# Variants of an antibody Fv against a putative addiction module antidote protein

The target is a bacterial putative addiction module antidote protein: MPIMTNPFDPADYLTDEESRAEYLRLSFESGDAAEIAEGLGTVARALGMSRIATDAHLSRPALYRALARDGNPSLDTILRVIKALDLQLTVRPAQRQSEPAS

The starting Fv, numbered sequentially along each chain, is: VH: QVQLVQSGAEVKKPGASVKVSCKASGYSLEDVFFNWMRQAPGQGLEWMGWIRLSDGKTKYADKFQGRVTFTLDTSISTAYMELSRLRSDDTAVYYCAREHIHQETLVYWGQGTLVTVSS VL: DVVMTQSPLSLPVTLGQPASISCRSSQSLVDSNGITLLHWYLQKPGQSPQLLIYKASRRFSGVPDRFSGSGSGTDFTLKISRVEAEDVGVYYCMQTITESKTFGQGTKLEIK

Predicted complex (target, then binder):
Amino acid sequence: MPIMTNPFDPADYLTDEESRAEYLRLSFESGDAAEIAEGLGTVARALGMSRIATDAHLSRPALYRALARDGNPSLDTILRVIKALDLQLTVRPAQRQSEPAS
Amino acid sequence: QVQLVQSGAEVKKPGASVKVSCKASGYSLEDVFFNWMRQAPGQGLEWMGWIRLSDGKTKYADKFQGRVTFTLDTSISTAYMELSRLRSDDTAVYYCAREHIHQETLVYWGQGTLVTVSS
Amino acid sequence: DVVMTQSPLSLPVTLGQPASISCRSSQSLVDSNGITLLHWYLQKPGQSPQLLIYKASRRFSGVPDRFSGSGSGTDFTLKISRVEAEDVGVYYCMQTITESKTFGQGTKLEIK
Repeated sequence: MPIMTNPFDPADYLTDEESRAEYLRLSFESGDAAEIAEGLGTVARALGMSRIATDAHLSRPALYRALARDGNPSLDTILRVIKALDLQLTVRPAQRQSEPAS
Repeated sequence: QVQLVQSGAEVKKPGASVKVSCKASGYSLEDVFFNWMRQAPGQGLEWMGWIRLSDGKTKYADKFQGRVTFTLDTSISTAYMELSRLRSDDTAVYYCAREHIHQETLVYWGQGTLVTVSS
Repeated sequence: DVVMTQSPLSLPVTLGQPASISCRSSQSLVDSNGITLLHWYLQKPGQSPQLLIYKASRRFSGVPDRFSGSGSGTDFTLKISRVEAEDVGVYYCMQTITESKTFGQGTKLEIK
């Protein structure tokens, strides 16, 4: 077998619910829509794009387009994908920088 | 919160071996590999290889193949790099670093271990 | 192995002035998912390297916004909009598209 460059794909290492959730937490912490779409796409690949498309009630091409870095998915699409990933989206207050306790 | 603490400096003679440890404190679900690099005095960074945390699979840079061995002791969160048949041009600071899934690169680095090889 | 070539190798800069460091790879660093796997590190004097920019343009947590990265394919640039004294050190580009990681030669930034 010839020696080939094997590109690292983070999807190959997202093997349980906790690792997938933590990956997405980091994507959402970026506050960048492109990075969020990309992160959702990576987790969807880890579980299988065809399966996630089915569970989100989207065609496979539509899912690929939506979760590309430049896909700009609608909120409805994001919520469908999160539900298909068996995850829940929640919010918490932003943490404010404070002085150290004396 | 993850810190990597490496073992102390070593002085070795040519032909000997050295084993450098790298202990992780703290935990991250995103860690996938320990990587090892070295830096000869006044020179740039050189990648030596990695060991995968999940199963201990290794990849070594061609230059070090046959002279270097990476191991893990998961019970104490420690990685080891052993370099054999040392030569004077192996004198360098040796670094470990953890590779993260999300950034897909080396995020947290140990403090470095100076290994001096002299006759 | 993927060869990473930096220029300049020495970069004296006046405080408050911009700085620019170039990195070129011997092959494309864009993976099959469209992700560019080029990263920038700063090694300050006497310290371990620290991550500045990952995936060509993304600032790592805590990195000031005067640092920016750009480029795609094989040509990449790190820019510092206004150099501060704490920016002194050696800058490395590094690729992770292959299992065998490689670094550029380093660019030593000094205040003149």

All structures and effects described here come from computation, not experiment.

## Heavy His102Glu

Heavy His102, in CDR-H3, rests against target Tyr23 and Leu26 and hydrogen bonds to Ser27. What happens when it becomes glutamate?

The change is expected to hurt, so the starting design remains the parent, the best design so far. The mutant cannot be placed reliably on the target. A likely reason for the loss is that a charged carboxylate is a poor substitute for a ring on this largely hydrophobic patch.

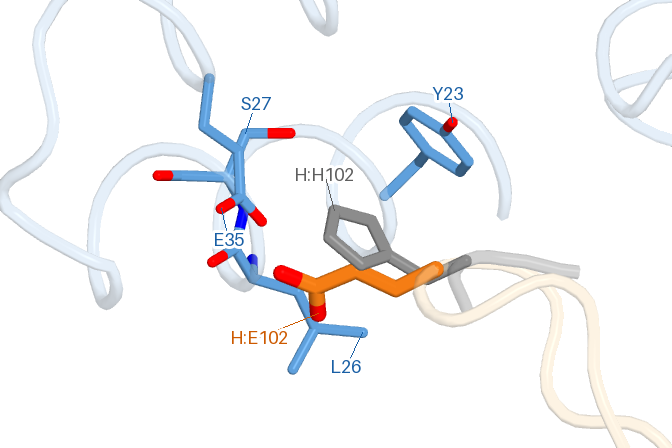
Heavy His102Glu is overlaid on the parent's pose, with the old side chain gray, the new one orange, and target Tyr23, Leu26, Ser27 and Glu35 blue. In every panel, a dashed line is a polar contact in that particular model; some don't hold up in repeat predictions, and the text doesn't count them.

## Heavy Val32Thr

In CDR-H1, heavy Val32 touches target Phe8 and Tyr13. How does the similarly shaped threonine compare?

This mutant is predicted to bind more weakly, and valine stays. Its position on the target is uncertain, but swapping a methyl for a hydroxyl may leave a polar group among aromatic rings without a hydrogen bond partner.

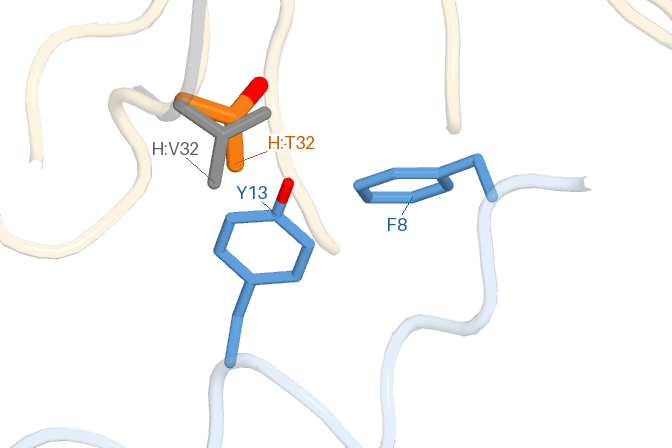
Heavy Val32Thr is shown with target Phe8 and Tyr13.

## Light Asn33Leu + Arg58Val

Light Asn33, in CDR-L1, grazes target Asp9 and Arg45. Light Arg58, in CDR-L2, forms a salt bridge with target Glu38 and lies near the like charge of target Arg69. What if they become leucine and valine?

The pair is computed to be unfavorable and is dropped. No dependable model of the complex emerges. Losing the salt bridge may cost more than relieving the repulsion gains, though the effects of the two changes cannot be separated.

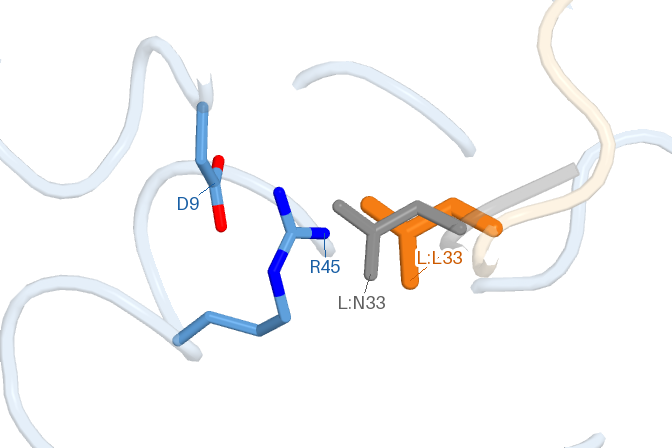
Light Asn33Leu is overlaid on the parent's pose beside target Asp9 and Arg45.

## Heavy Glu30Leu

Heavy Glu30, in CDR-H1, lies against target Glu22, Tyr23 and Leu26 and hydrogen bonds to the Tyr23 backbone. What does leucine do here?

It is predicted to improve binding greatly, and this mutant becomes the parent. Leucine contacts target Ser19, Glu22 and Tyr23. The hydrogen bond goes, as does the contact between heavy Ile101 and target Leu14. These losses are probably outweighed by removing a negative charge next to target Glu22 and giving Tyr23 a nonpolar neighbor.

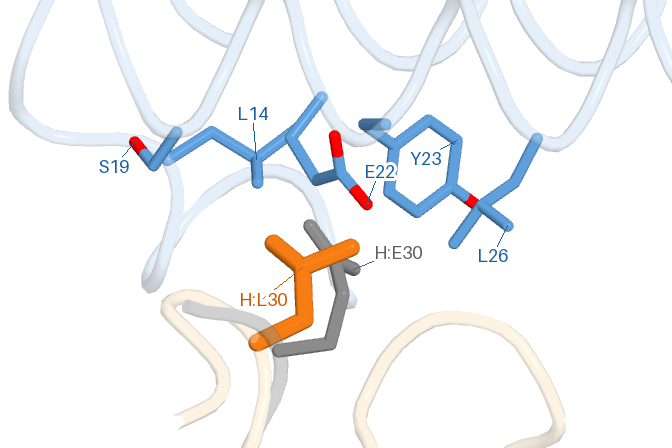
Heavy Glu30Leu appears among target Leu14, Ser19, Glu22, Tyr23 and Leu26.

## Heavy Leu30Phe

With heavy Leu30 now against target Ser19, Glu22 and Tyr23, how does the larger phenylalanine fare?

The mutant is predicted to bind far more weakly, so leucine is kept. The ring retains those neighbors and also reaches target Leu14 and Leu26, but heavy Arg52 loses its hydrogen bond to target Tyr13. The rigid bulk may push the surrounding interface out of register, even as the side chain itself touches more of the target.

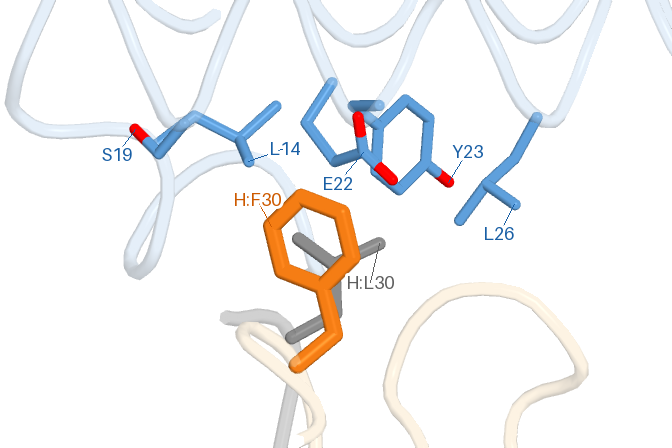
Heavy Leu30Phe is drawn with target Leu14, Ser19, Glu22, Tyr23 and Leu26.

## Heavy Ile101Met + His102Tyr

In CDR-H3, heavy Ile101 touches target Pro10, Tyr13 and Tyr23. Heavy His102 leans on target Tyr23 and Leu26, with hydrogen bonds to Ser27 and the Tyr23 backbone. What comes of changing them to methionine and tyrosine?

Together the changes are expected to help, and both pass into the new parent. Methionine contacts target Pro10 and Tyr13. Tyrosine spans target Tyr23, Leu26, Ser27 and Glu35, trading histidine's hydrogen bonds for a bond to Glu35. Its longer reach plausibly contributes, but neither change is tested alone.

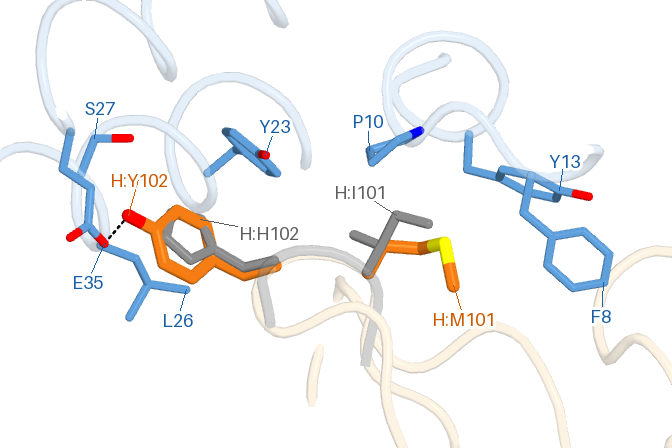
Heavy Ile101Met + His102Tyr is shown with target Phe8, Pro10, Tyr13, Tyr23, Leu26, Ser27 and Glu35.

## Light Glu99Leu

Light Glu99, in CDR-L3, sits against target Pro7 and Phe8. What is the effect of leucine beside these nonpolar residues?

The change is predicted to be very harmful and is not kept. Leucine holds on to target Phe8 but loses Pro7, and heavy Leu29 parts from target Glu22. The site may be partly exposed to water and prefer a polar group, although the contacts do not explain so large an effect.

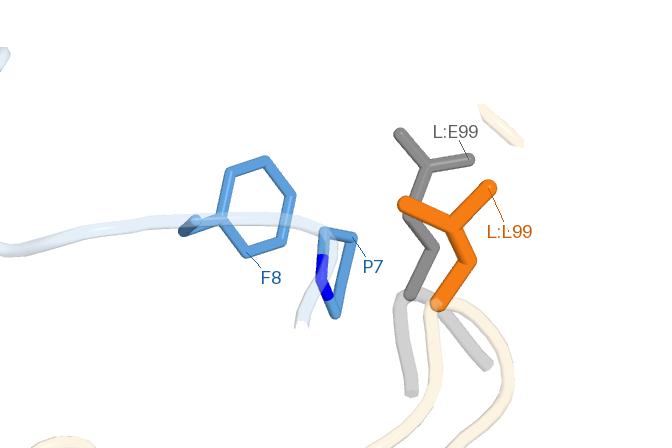
Light Glu99Leu appears beside target Pro7 and Phe8.

## Light Ile35Val

Light Ile35, in CDR-L1, contacts target Glu38. Does trimming it to valine matter?

The change is predicted to be harmless but brings no gain, so the parent stands. Valine only brushes target Glu38, which suggests that the closer contact contributes little.

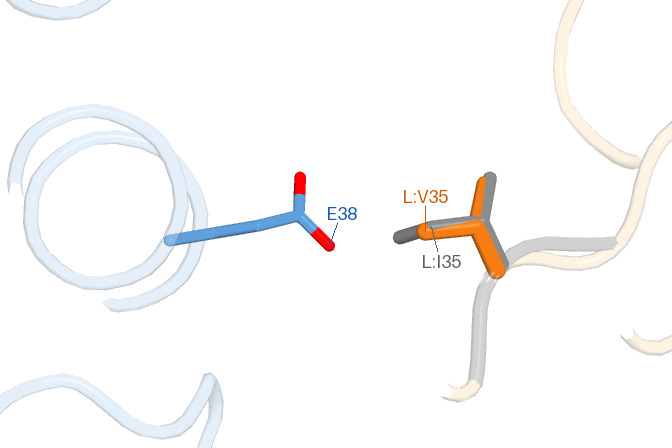
Light Ile35Val is drawn next to target Glu38.

## Light Ile97Thr

In CDR-L3, light Ile97 makes glancing contact with target Thr5, Asn6 and Pro7. What if threonine takes its place?

Predicted binding is about the same, and isoleucine is retained. Threonine skims only target Asn6, while light Glu99 loses contact with target Phe8. This position seems too peripheral for the added hydroxyl to matter.

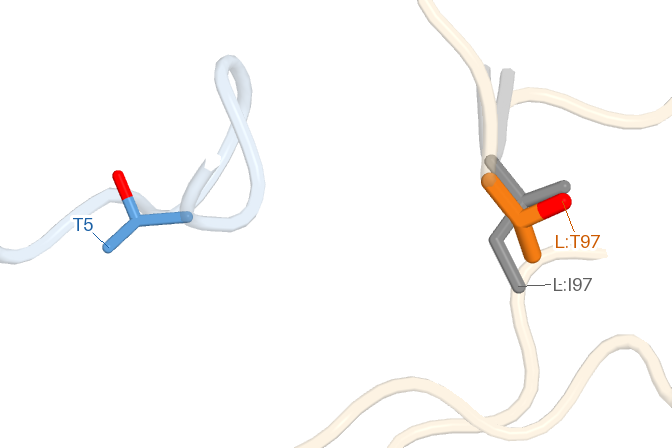
Light Ile97Thr is shown near target Thr5.

## Heavy Tyr102Gly

Heavy Tyr102 covers target Tyr23, Leu26 and Ser27 and hydrogen bonds to Glu35. What happens when glycine removes the side chain?

This is predicted to impair binding, so tyrosine stays. Only faint contact with target Tyr23 and Leu26 survives, and glycine may also loosen the loop. Taken with the glutamate mutant, the result suggests that this patch prefers a ring.

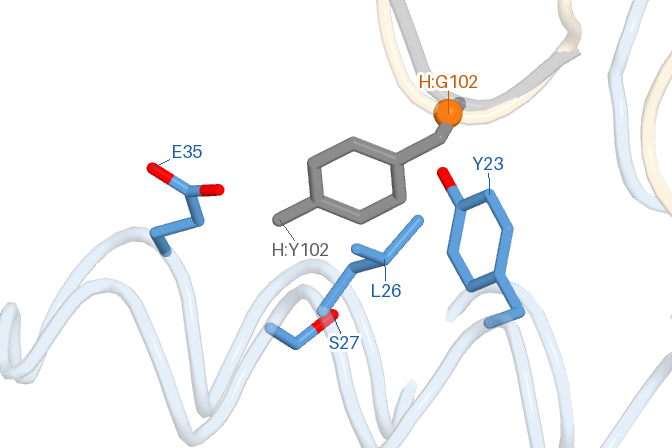
Heavy Tyr102Gly appears with target Tyr23, Leu26, Ser27 and Glu35.

## Light Leu37Phe

Light Leu37, in CDR-L1, just reaches target Asn6. How does phenylalanine do there?

It is expected to hurt, and the parent is unchanged. The ring finds no lasting contact with the target, but the packing shifts elsewhere. Target Phe8 gains heavy Val32 and Met101 while losing heavy Trp50 and light Glu99. Heavy Met101 also reaches target Leu14, and heavy Phe33 leaves target Tyr13. The ring may crowd neighboring loops while adding nothing of its own.

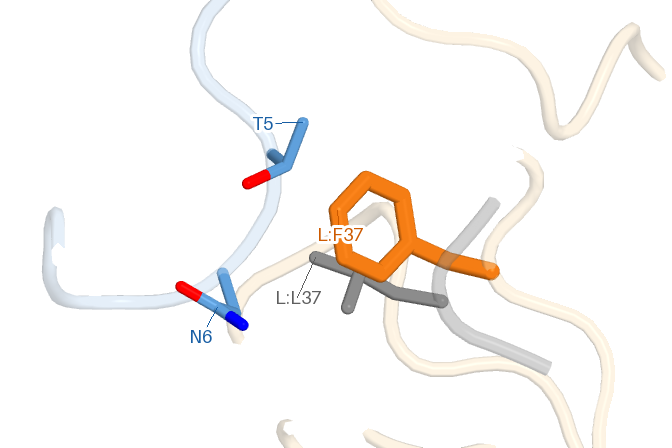
Light Leu37Phe is drawn with target Thr5 and Asn6.

## Heavy Glu99Phe

Heavy Glu99, in CDR-H3, has no consistent contact with the target. How does phenylalanine do in its place?

The mutant is predicted to bind more tightly and becomes the parent. The new ring meets target Phe8, as heavy Val32 and Met101 now do, and Met101 also reaches target Leu14. Packing is lost between heavy Phe33 and target Tyr13, heavy Trp50 and target Phe8, and heavy Tyr102 and target Glu35.

Much of this rearrangement also occurs with light Leu37Phe. The benefit therefore more likely comes from replacing an acid with a ring that directly helps enclose target Phe8.

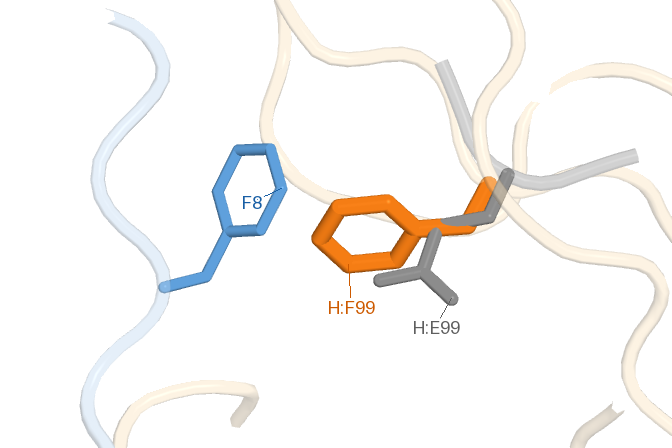
Heavy Glu99Phe is shown beside target Phe8.

## Heavy Leu29Lys

Heavy Leu29, in CDR-H1, rests on target Glu18 and Glu22. What does a positively charged lysine do among these acids?

The change is computed to be roughly neutral and is not carried forward. Lysine forms a salt bridge with target Asp16 and contacts Glu18 and Ser19. The attraction may be offset by the cost of taking water from the charges and fixing a flexible side chain.

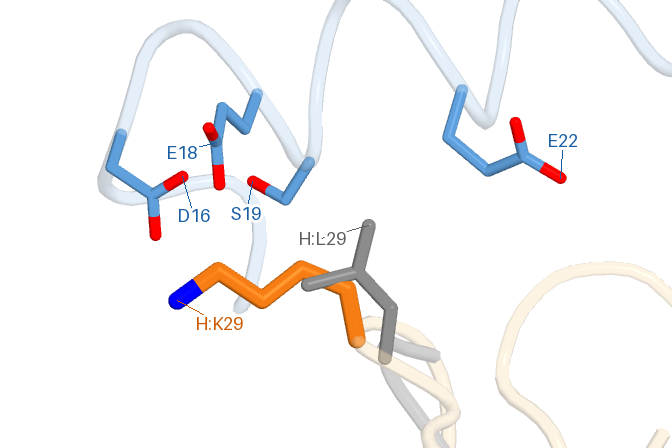
Heavy Leu29Lys appears among target Asp16, Glu18, Ser19 and Glu22.

## Light Tyr54Arg

Light Tyr54, a framework residue, lightly touches target Glu35. What if it becomes arginine?

This is expected neither to help nor to hurt, so tyrosine remains. Target Glu35 gains a salt bridge to the arginine and packing from heavy Tyr102, but loses packing from light Arg58. The acid may simply be exchanging partners.

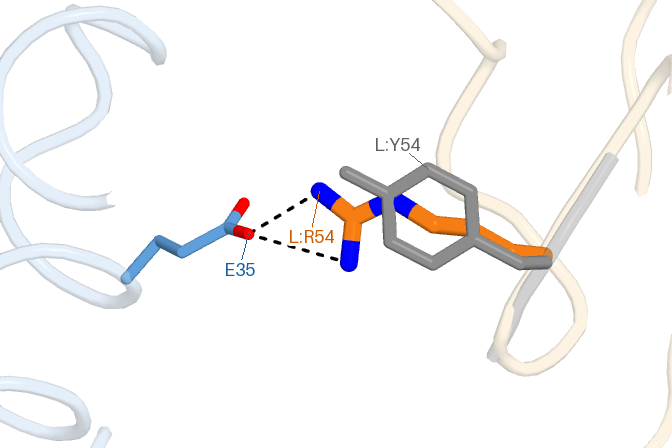
Light Tyr54Arg is drawn beside target Glu35.

## Light Glu99Gln

In the current parent, light Glu99 touches and hydrogen bonds to target Asn6. How does the uncharged glutamine compare?

It is predicted to be harmless, with no advantage, and the parent keeps glutamate. Glutamine makes no persistent contact with the target, so neither the charge nor the hydrogen bond seems essential. Set against the leucine mutant, made in an earlier parent, this points to polarity as what counts.

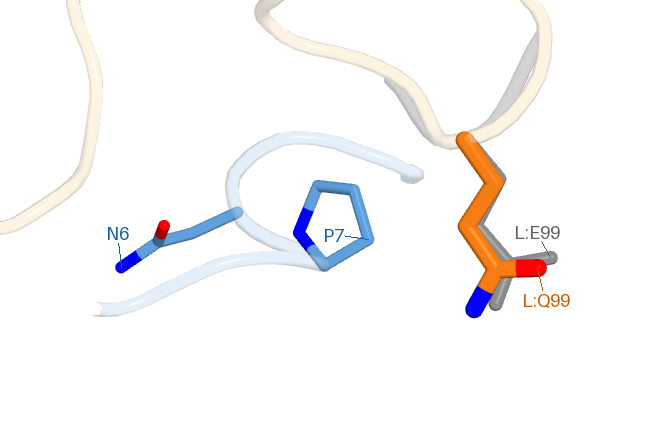
Light Glu99Gln is shown with target Asn6 and Pro7.

## Heavy Glu30Leu + Glu99Phe + Ile101Met + His102Tyr

The best design overall combines these heavy chain changes with the starting light chain. Its interface is modelled with confidence, and it is predicted to bind far more tightly than the starting Fv.

Its sequence is: VH: QVQLVQSGAEVKKPGASVKVSCKASGYSLLDVFFNWMRQAPGQGLEWMGWIRLSDGKTKYADKFQGRVTFTLDTSISTAYMELSRLRSDDTAVYYCARFHMYQETLVYWGQGTLVTVSS VL: DVVMTQSPLSLPVTLGQPASISCRSSQSLVDSNGITLLHWYLQKPGQSPQLLIYKASRRFSGVPDRFSGSGSGTDFTLKISRVEAEDVGVYYCMQTITESKTFGQGTKLEIK

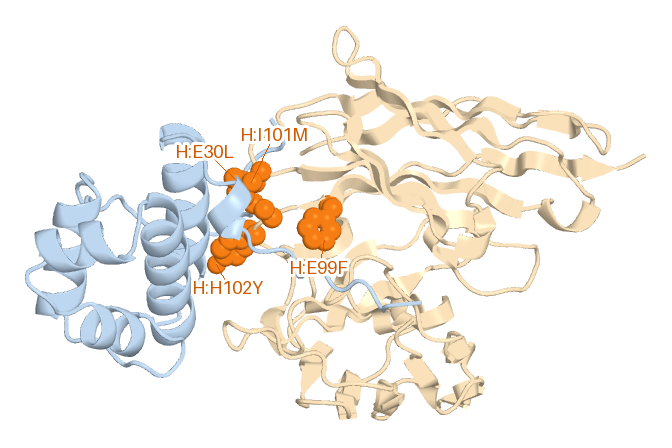
The whole final complex shows the target in pale blue and the binder in pale orange, with side chains that differ from the start as orange spheres.

## What does this target want from a binder?

The predictions favor a hydrophobic interface carried by CDR-H1 and CDR-H3. Around target Phe8 and Tyr13, they favor a small nonpolar side chain like heavy Val32 and a ring like heavy Phe99. Heavy Phe33, Met101 and Glu104 complete that packing in the model, while heavy Arg52 hydrogen bonds to target Tyr13. Along the target helix bearing Glu22, Tyr23 and Leu26, they favor a medium aliphatic residue at heavy position 30 and a ring able to hydrogen bond at heavy position 102, best as tyrosine paired with Met101.

On the light chain, the predictions favor a polar residue at position 99 and keeping Leu37. They also disfavor making both Asn33 and Arg58 hydrophobic; in the final model, that arginine pairs with target Glu35 and Glu38.

The other things predicted to be worth avoiding are acids at heavy positions 30, 99 and 102, threonine at heavy 32, a bulky ring at heavy 30 and glycine at heavy 102. Extra salt bridges from heavy 29 or light 54 are expected to add little.